Walking through a binder for an RNase H type-1 domain, one substitution at a time

The target is an RNase H type-1 domain-containing protein from Dorea.

Target sequence: MYKVDIYLAQSTASLSKDERWHGYVVACIKNGEEKTVNGFGHIFGTYHEATLRSLSDALDRLNQSCEVHIHTEDRFVMNMLGTQLEKWAGNNYLNARGEPIKHAELWEEVYVRTRGQLIVAEEGRHSYSEWLDTEMKRRER

Starting binder sequence: SPVRIRLSRRADGRISVALSRKNPETGRRRYVFMQVDPDDPSELRRNLVRLAETAGVGPDDELVVEASPETLRVLRFLRRLLR

Here is the predicted structure of the unmutated complex.
């Protein structure tokens, strides 16, 4: 099982809906050498929506079972991955009131794409944060 | 800080296994989780060993367990691995 790191970032810290870029890096070590792939997207959406979209896109780059270390500054998404996502998946992504949770379809997409993966959720700024920020700023002009 | 262990059975028959621990220096939790097939003994052993190693849980750690009755067989195996 390969160890893979997924690094997430987005162009703005605003929580509310806004035009924003999001990006990821997927990295692994092969023969002592780091190999990476990356991707970027643009949405009109919330902070957490951008985190989930970039995470889902990064998970889609995996072609086998991996030990996946997820790095993001989005503390809410990190905590929900570890505490709530399984419960939501078992309850059709409904909250305690029987209403769909926010971004239910994205959470479901993330959940499905974590199948067969060993997930380690780690929060904080990461080694690709500045690179991703620079690349997104270039796209904003 | 204690290691929280949560096991639950999915509709598809797989078992969700989640371990977490609070980092005392930052107050933030680190989560390690996967879904395992309880009906494939060799894969189950391999996956639980990897999960325990990745979570860094040793025999001296205090455990706080939340597990449904249908997951008890997997829980017993996991506890044996964590000793």
């Amino acid at each position: 099982m390969y160890k893979v790191d997924i690094y997430l970032a987005q162009s703005t810290a605003s929580l509310s809906k806004d035009e924003r870029w999001h990006g990821y890096v997927v990295a692994c070590i092969k023969n002592g050498e780091e190999k990476t792939v990356n991707g970027f997207g643009h949405i009109f959406g919330t902070y957490h929506e951008a985190t989930l979209r970039s995470l889902s896109d990064a998970l889609d780059r995996l072609n086998q079972s991996c030990e996946v270390h997820i790095h993001t500054e989005d503390r809410f998404v990190m905590n929900m991955l570890g505490t709530q996502l399984e419960k939501w998946a078992g309850n059709n992504y409904l909250n305690a009131r029987g209403e769909p949770i926010k971004h239910a379809e994205l959470w479901e997409e993330v959940y499905v794409r974590t199948r067969g993966q060993l997930i380690v959720a780690e929060e904080g700024r990461h080694s690709y944060s500045e690179w991703l920020d620079t690349e997104m700023k270039r796209r904003e002009r | 800080s204690p290691v929280r262990i949560r096991l639950s059975r999915r509709a598809d028959g797989r078992i969700s296994v989640a371990l977490s621990r609070k980092n005392p220096e930052t107050g933030r939790r680190r989560y390690v989780f996967m879904q395992v097939d309880p009906d494939d003994p060799s894969e189950l052993r391999r996956n639980l060993v990897r999960l325990a190693e990745t979570a860094g849980v040793g025999p001296d750690d205090e455990l706080v367990v939340e597990a449904s009755p249908e997951t008890l067989r997997v829980l017993r195996f996991l506890r044996r691995l964590l000793r």

All structures here, and the direction of every change in binding, were predicted by computation; none was confirmed by measurement.

1. The first mutant carried A to R at position 11, in a loop of the binder. After this substitution, binding to the target was predicted to be about unchanged, so A11 stayed. The alanine had made no steady contact with the target, and neither did the arginine that replaced it. The one difference lay nearby, where the binder's S8 gained a hydrogen bond to the target's E86. A long, charged side chain probably adds little where it finds no settled partner.

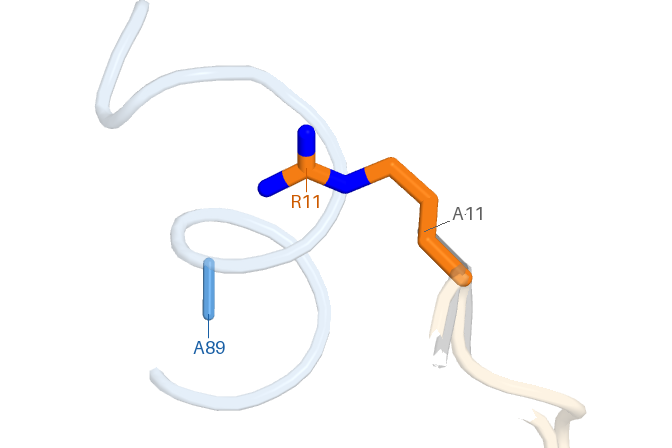
Close-up of A to R at position 11 near the target's A89, with the old side chain in gray, the new one in orange and the target in blue. Throughout, dashed lines are the polar contacts of just the one model drawn; the text goes by what most predictions agree on, which may be fewer bonds.

2. The next mutant carried M to Y at position 34, on the binder's third strand. The substitution was predicted to make the binder more potent than the best design so far, and Y34 was carried forward. The methionine had packed against L118, on a strand of the target. The tyrosine kept that contact and also reached M1 and Q117 in the target's loops. Beside it, the side chain of the binder's Q35 gave up a hydrogen bond to Y111 and formed one to the backbone of G116. The likely reason for the gain is the larger aromatic ring, which can cover more of this mixed surface than methionine did.

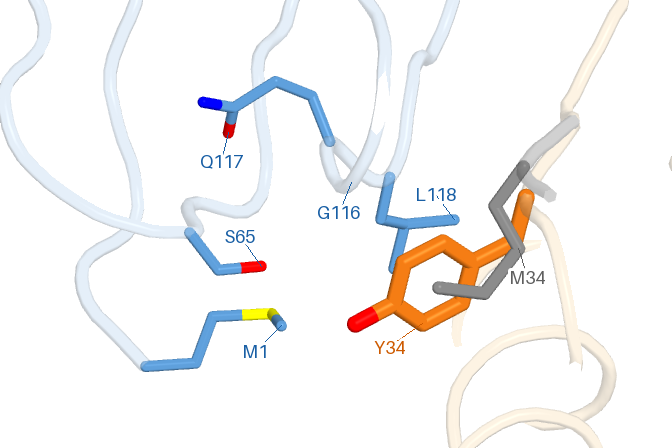
Close-up of M to Y at position 34, with the target's M1, S65, G116, Q117 and L118.

3. This mutant carried T to N at position 54, on the binder's first helix. Its binding outlook was likely negative, and T54 was kept. The threonine had packed on the target's E67 and L118. The asparagine formed a hydrogen bond to E67 and touched V120, but lost its contact with L118. Elsewhere, the binder's S16 lost a hydrogen bond to E86, while R29 gained one to E123 through its backbone. Asparagine is the more polar side chain, and it probably suits the greasy neighborhood of L118 and V120 less well than threonine.

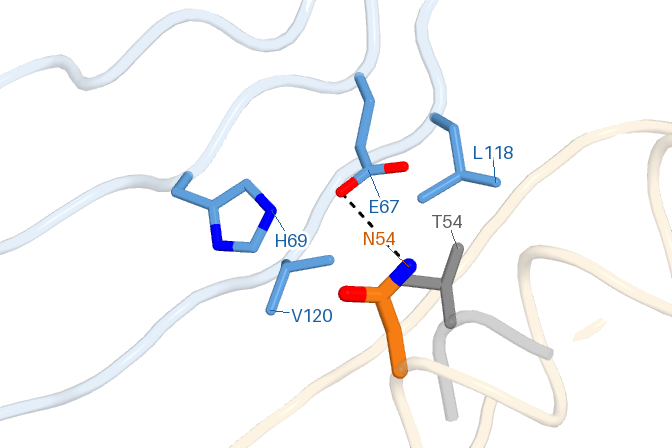
Close-up of T to N at position 54, with the target's E67, H69, L118 and V120.

4. Here the substitution was V to L at position 32, in the middle of the third strand. Predicted affinity was flagged down, and by a wide margin, so V32 remained. Yet the valine had packed on the target's V120, and the leucine did the same. The neighboring Y31 even gained a hydrogen bond to N79, and Y34 gained a contact with G116. The contacts do not explain so large a drop. The lesson is a modest one: two greasy side chains of similar character are not always interchangeable, even when they touch the same target residue.

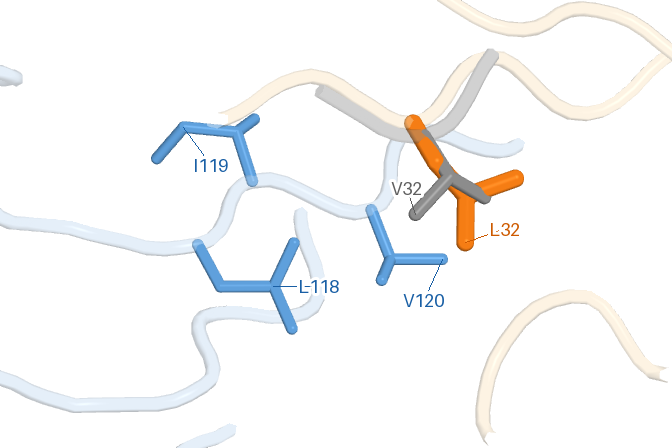
Close-up of V to L at position 32, with the target's L118, I119 and V120.

5. The next mutant carried D to Q at position 12, in the same loop as position 11. After the substitution, binding to the target was predicted to be much reduced, and D12 was retained. The aspartate had formed a salt bridge with R115, in a loop of the target; the glutamine made no steady contact at all. The hydrogen bond from the side chain of Q35 to the backbone of G116 was lost as well. Glutamine is close to aspartate in polarity but has no charge, so it could not replace the salt bridge, which is the likeliest reason for the fall.

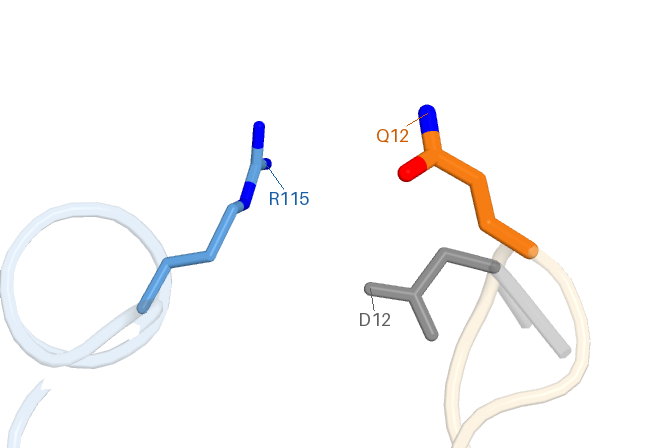
Close-up of D to Q at position 12, with the target's R115.

6. This mutant carried F to I at position 33, on the third strand between V32 and Y34. It was predicted to be more potent at binding the target than the best design so far, and I33 joined Y34 in the design carried forward. The phenylalanine had packed on L81 and I119 of the target. The isoleucine let go of L81 but still packed on I119, and the strand-to-strand backbone hydrogen bond with I119 was preserved. Nearby, Y31 gained a hydrogen bond to N79 and S8 packed on E86, while Y34 lost its contact with M1 and T54 lost its contact with E67. A smaller aliphatic side chain may simply fit better against I119, though the mixed contacts leave this uncertain.

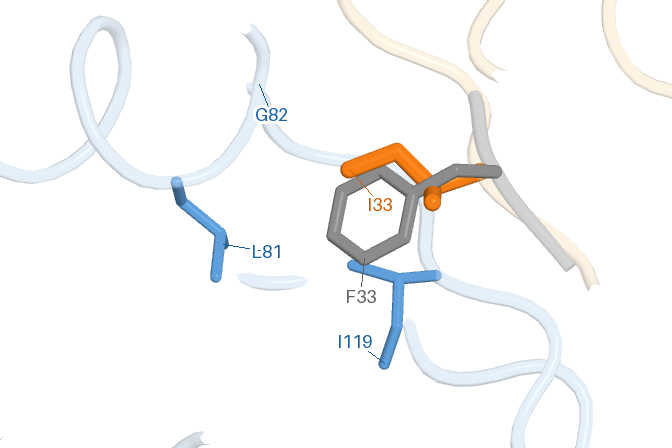
Close-up of F to I at position 33, with the target's L81, G82 and I119.

7. The substitution here was L to K at position 51, on the first helix. The binding outlook was strongly negative, and L51 stayed in place. The leucine had made only slight contact with the target's L118, and the lysine in fact packed on it more fully. Around it, however, Y34 lost its contact with Q117, and R50 lost both its salt bridge with E67 and its packing on L118. A likely reason is that a charged side chain is poorly matched to a greasy residue such as L118, even when the two touch.

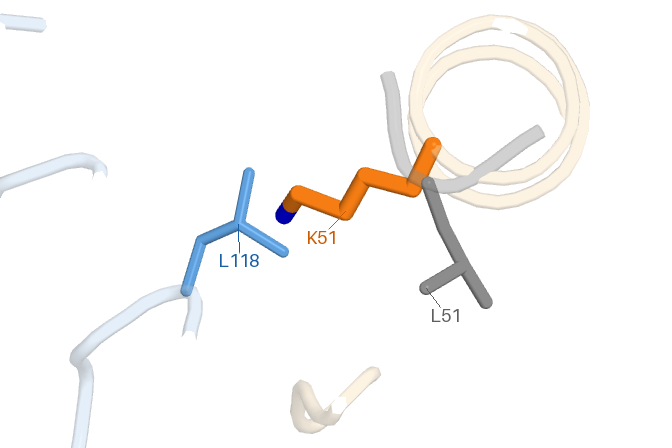
Close-up of L to K at position 51, with the target's L118.

8. The next mutant carried Y to M at position 34, which restored the starting residue there while I33 remained. Predicted affinity was flagged far down, and Y34 was kept. The tyrosine had packed on Q117 and L118; the methionine held only L118. The side chain of Q35 also lost its hydrogen bond to the backbone of G116, and S8 no longer packed on E86, although N23 gained a hydrogen bond to E122. The result agrees with the earlier substitution at this position, and the same inference serves for both: the aromatic ring probably covers the target's surface better than methionine.

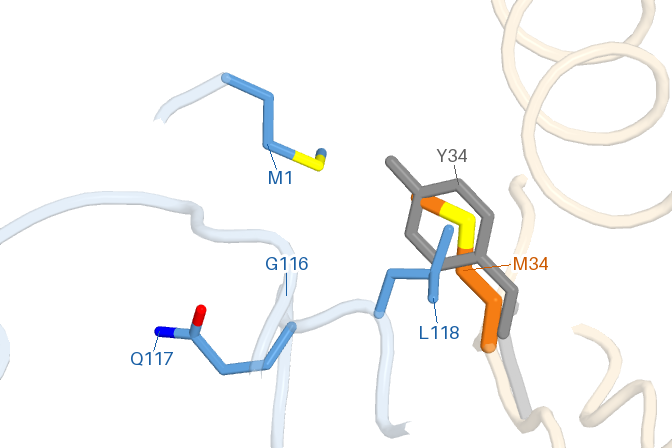
Close-up of Y to M at position 34, with the target's M1, G116, Q117 and L118.

9. This mutant carried T to L at position 54. After the substitution, binding to the target was predicted to be about the same, so T54 stayed. The threonine had packed on L118, while the leucine reached E67, L118 and V120. Y34 also touched M1 and G116, but S8 lost its contact with E86 and R50 its packing on L118. Leucine's extra greasy surface was apparently tolerated here, and its added contacts may have been offset by those lost elsewhere.

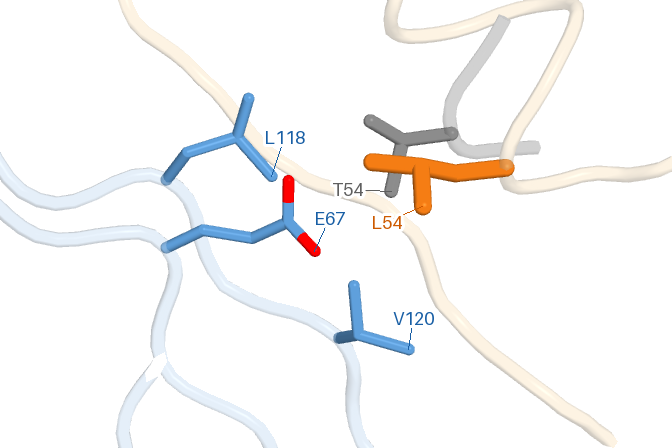
Close-up of T to L at position 54, with the target's E67, L118 and V120.

10. Here the substitution was R to L at position 50, on the first helix beside L51. The mutant was predicted to be about as potent at binding the target as the best design so far, and R50 was retained. The arginine had packed on M1 and L118 and formed a salt bridge with E67. The leucine kept only the packing on L118. Leucine's greasy match to L118 may have made up for the lost charge pairing. It follows that losing the salt bridge to E67 does not by itself account for the steep drop seen with lysine at position 51.

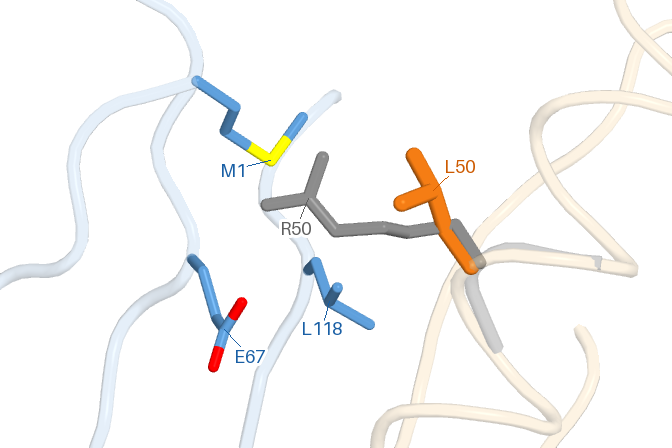
Close-up of R to L at position 50, with the target's M1, E67 and L118.

11. The next mutant again carried D to Q at position 12, this time with I33 present. The binding outlook was once more strongly negative, and D12 was kept. As before, the salt bridge with the target's R115 disappeared and the glutamine found no steady contact in its place. The hydrogen bond from Q35 to the backbone of G116 went too, as did the packing of S8 on E86. The loss of a negative charge facing R115 remains the most plausible reason, and it held in both versions of the design.

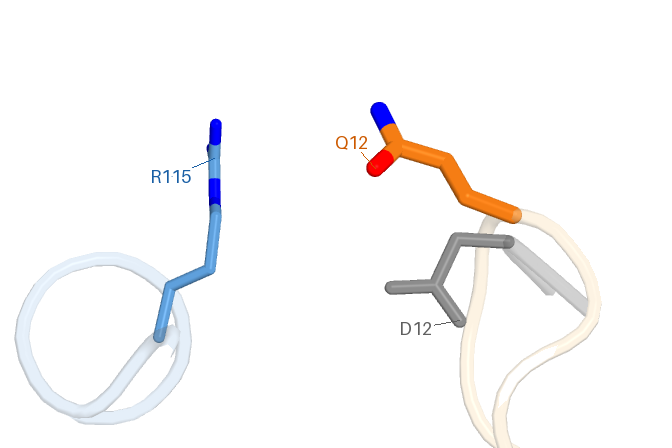
Close-up of D to Q at position 12 in the design carrying I33, with the target's R115.

12. This mutant repeated A to R at position 11, also with I33 present. Predicted affinity was flagged flat, and A11 stayed. This time the arginine did find partners: its side chain formed hydrogen bonds to the backbone of G90 and to N92, and packed on G90. The alanine had touched nothing. New polar contacts at the edge of an interface often bring little net gain, because water already satisfies such groups, and that may be the case here.

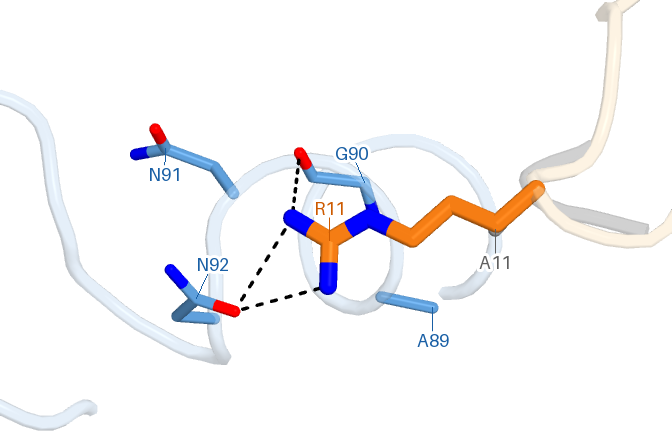
Close-up of A to R at position 11 in the design carrying I33, with the target's A89, G90, N91 and N92.

13. The substitution here was R to K at position 28, near the start of the third strand. After it, binding to the target was predicted to be about unchanged, and R28 was kept. The arginine had packed on E123 and formed a salt bridge with it, while sitting close to the like-charged R75. The lysine still packed on E123, but the salt bridge was gone, and so was the crowding with R75. The loss and the relief may have roughly cancelled.

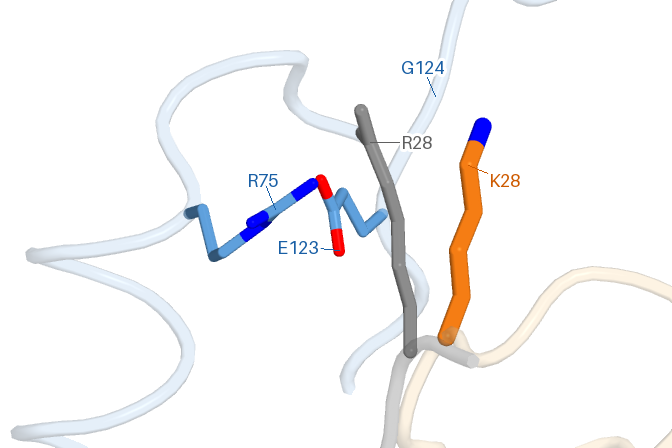
Close-up of R to K at position 28, with the target's R75, E123 and G124.

14. The next mutant carried R to K at position 10, on the binder's first strand. It was predicted to be far less potent at binding the target than the best design so far, and R10 remained. The arginine had formed a salt bridge with E86 and had both bonded to and packed on Y111. The lysine kept its contacts with Y111 but lost the salt bridge. S8 also lost E86, I33 its packing on I119, and Q35 its hydrogen bond to the backbone of G116. Both side chains are positive, so charge alone was not enough; the missing salt bridge with E86 is the likeliest cause.

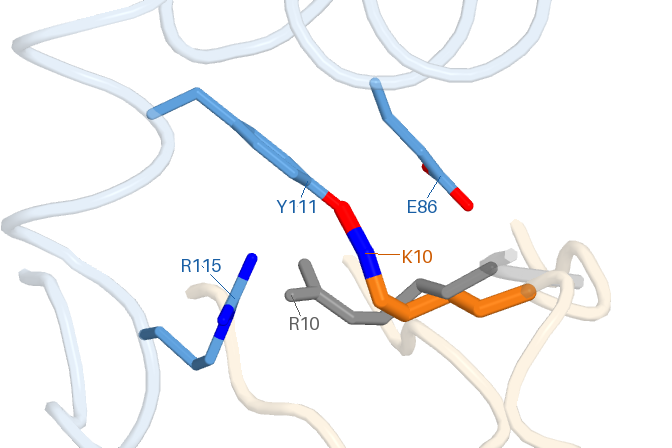
Close-up of R to K at position 10, with the target's E86, Y111 and R115.

15. This mutant carried R to D at position 28, reversing the charge. The binding outlook was likely neutral, and R28 stayed. The arginine had paired with E123 and sat near R75; the aspartate did the opposite, forming a salt bridge with R75 and sitting near the like-charged E123. R30 also lost its packing on E122. With a positive and a negative target residue both in reach, either charge probably gains one partner and offends the other.

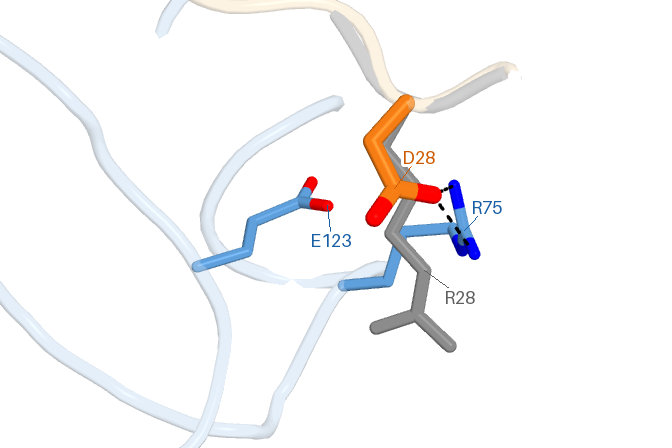
Close-up of R to D at position 28, with the target's R75 and E123.

16. Here the substitution was Y to E at position 34. Predicted affinity was flagged down, and Y34 was kept. The tyrosine had packed on Q117 and L118, and the glutamate held only L118. The side chain of Q35 gained a hydrogen bond to the backbone of T114, while R50 lost its salt bridge with E67. Glutamate has no aromatic ring and brings a charge to greasy L118, which probably explains the weaker prediction.

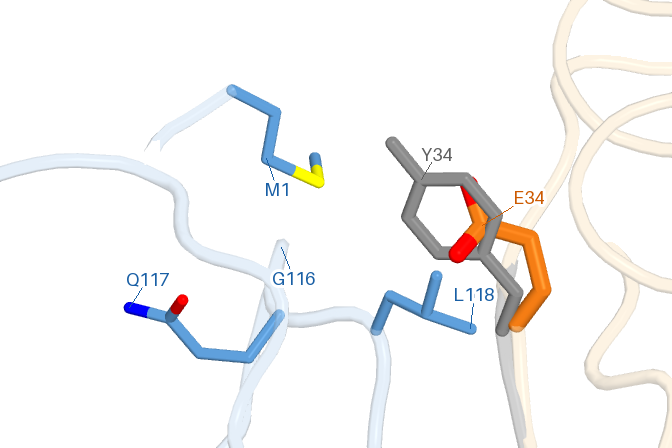
Close-up of Y to E at position 34, with the target's M1, G116, Q117 and L118.

The best design overall was therefore the starting binder with M to Y at position 34 and F to I at position 33, predicted to bind far better than the start.

Final binder sequence: SPVRIRLSRRADGRISVALSRKNPETGRRRYVIYQVDPDDPSELRRNLVRLAETAGVGPDDELVVEASPETLRVLRFLRRLLR

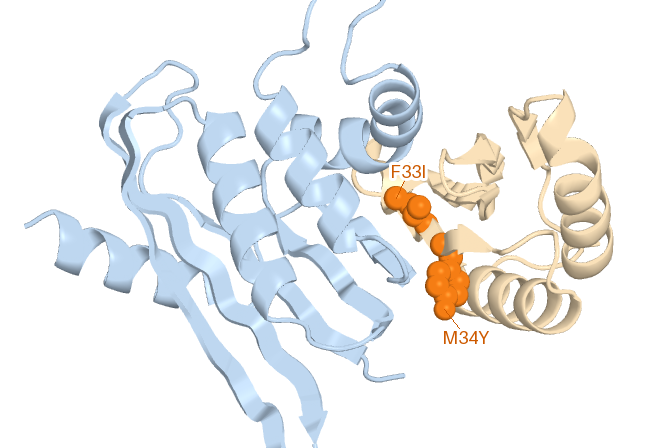
The whole final complex, with the target in pale blue, the binder in pale orange and the side chains changed from the start, Y34 and I33, as orange spheres.

What this target wants, as far as the predictions go, is a binder strand laid along its own strand from L118 to E123, with charged side chains placed to meet charged partners. Position 34 favors an aromatic side chain that covers L118 and Q117; methionine and glutamate both fared worse. Position 33 favors isoleucine over phenylalanine against I119, and position 32 favors valine over leucine against V120, for reasons the contacts leave open.

At the charged end, the predictions favor arginine at position 10, facing E86 and Y111, and aspartate at position 12, facing R115. Lysine at the first and glutamine at the second were both costly, so a similar side chain is not a safe stand-in for one that forms a salt bridge.

On the helix, position 51 favors leucine over lysine. Position 54 accepted threonine or leucine but not asparagine, which suggests avoiding strongly polar groups near L118. Positions 11, 28 and 50 were forgiving: the substitutions tried there changed little, even when they made or broke contacts. They are better places to adjust other properties than to look for stronger predicted binding.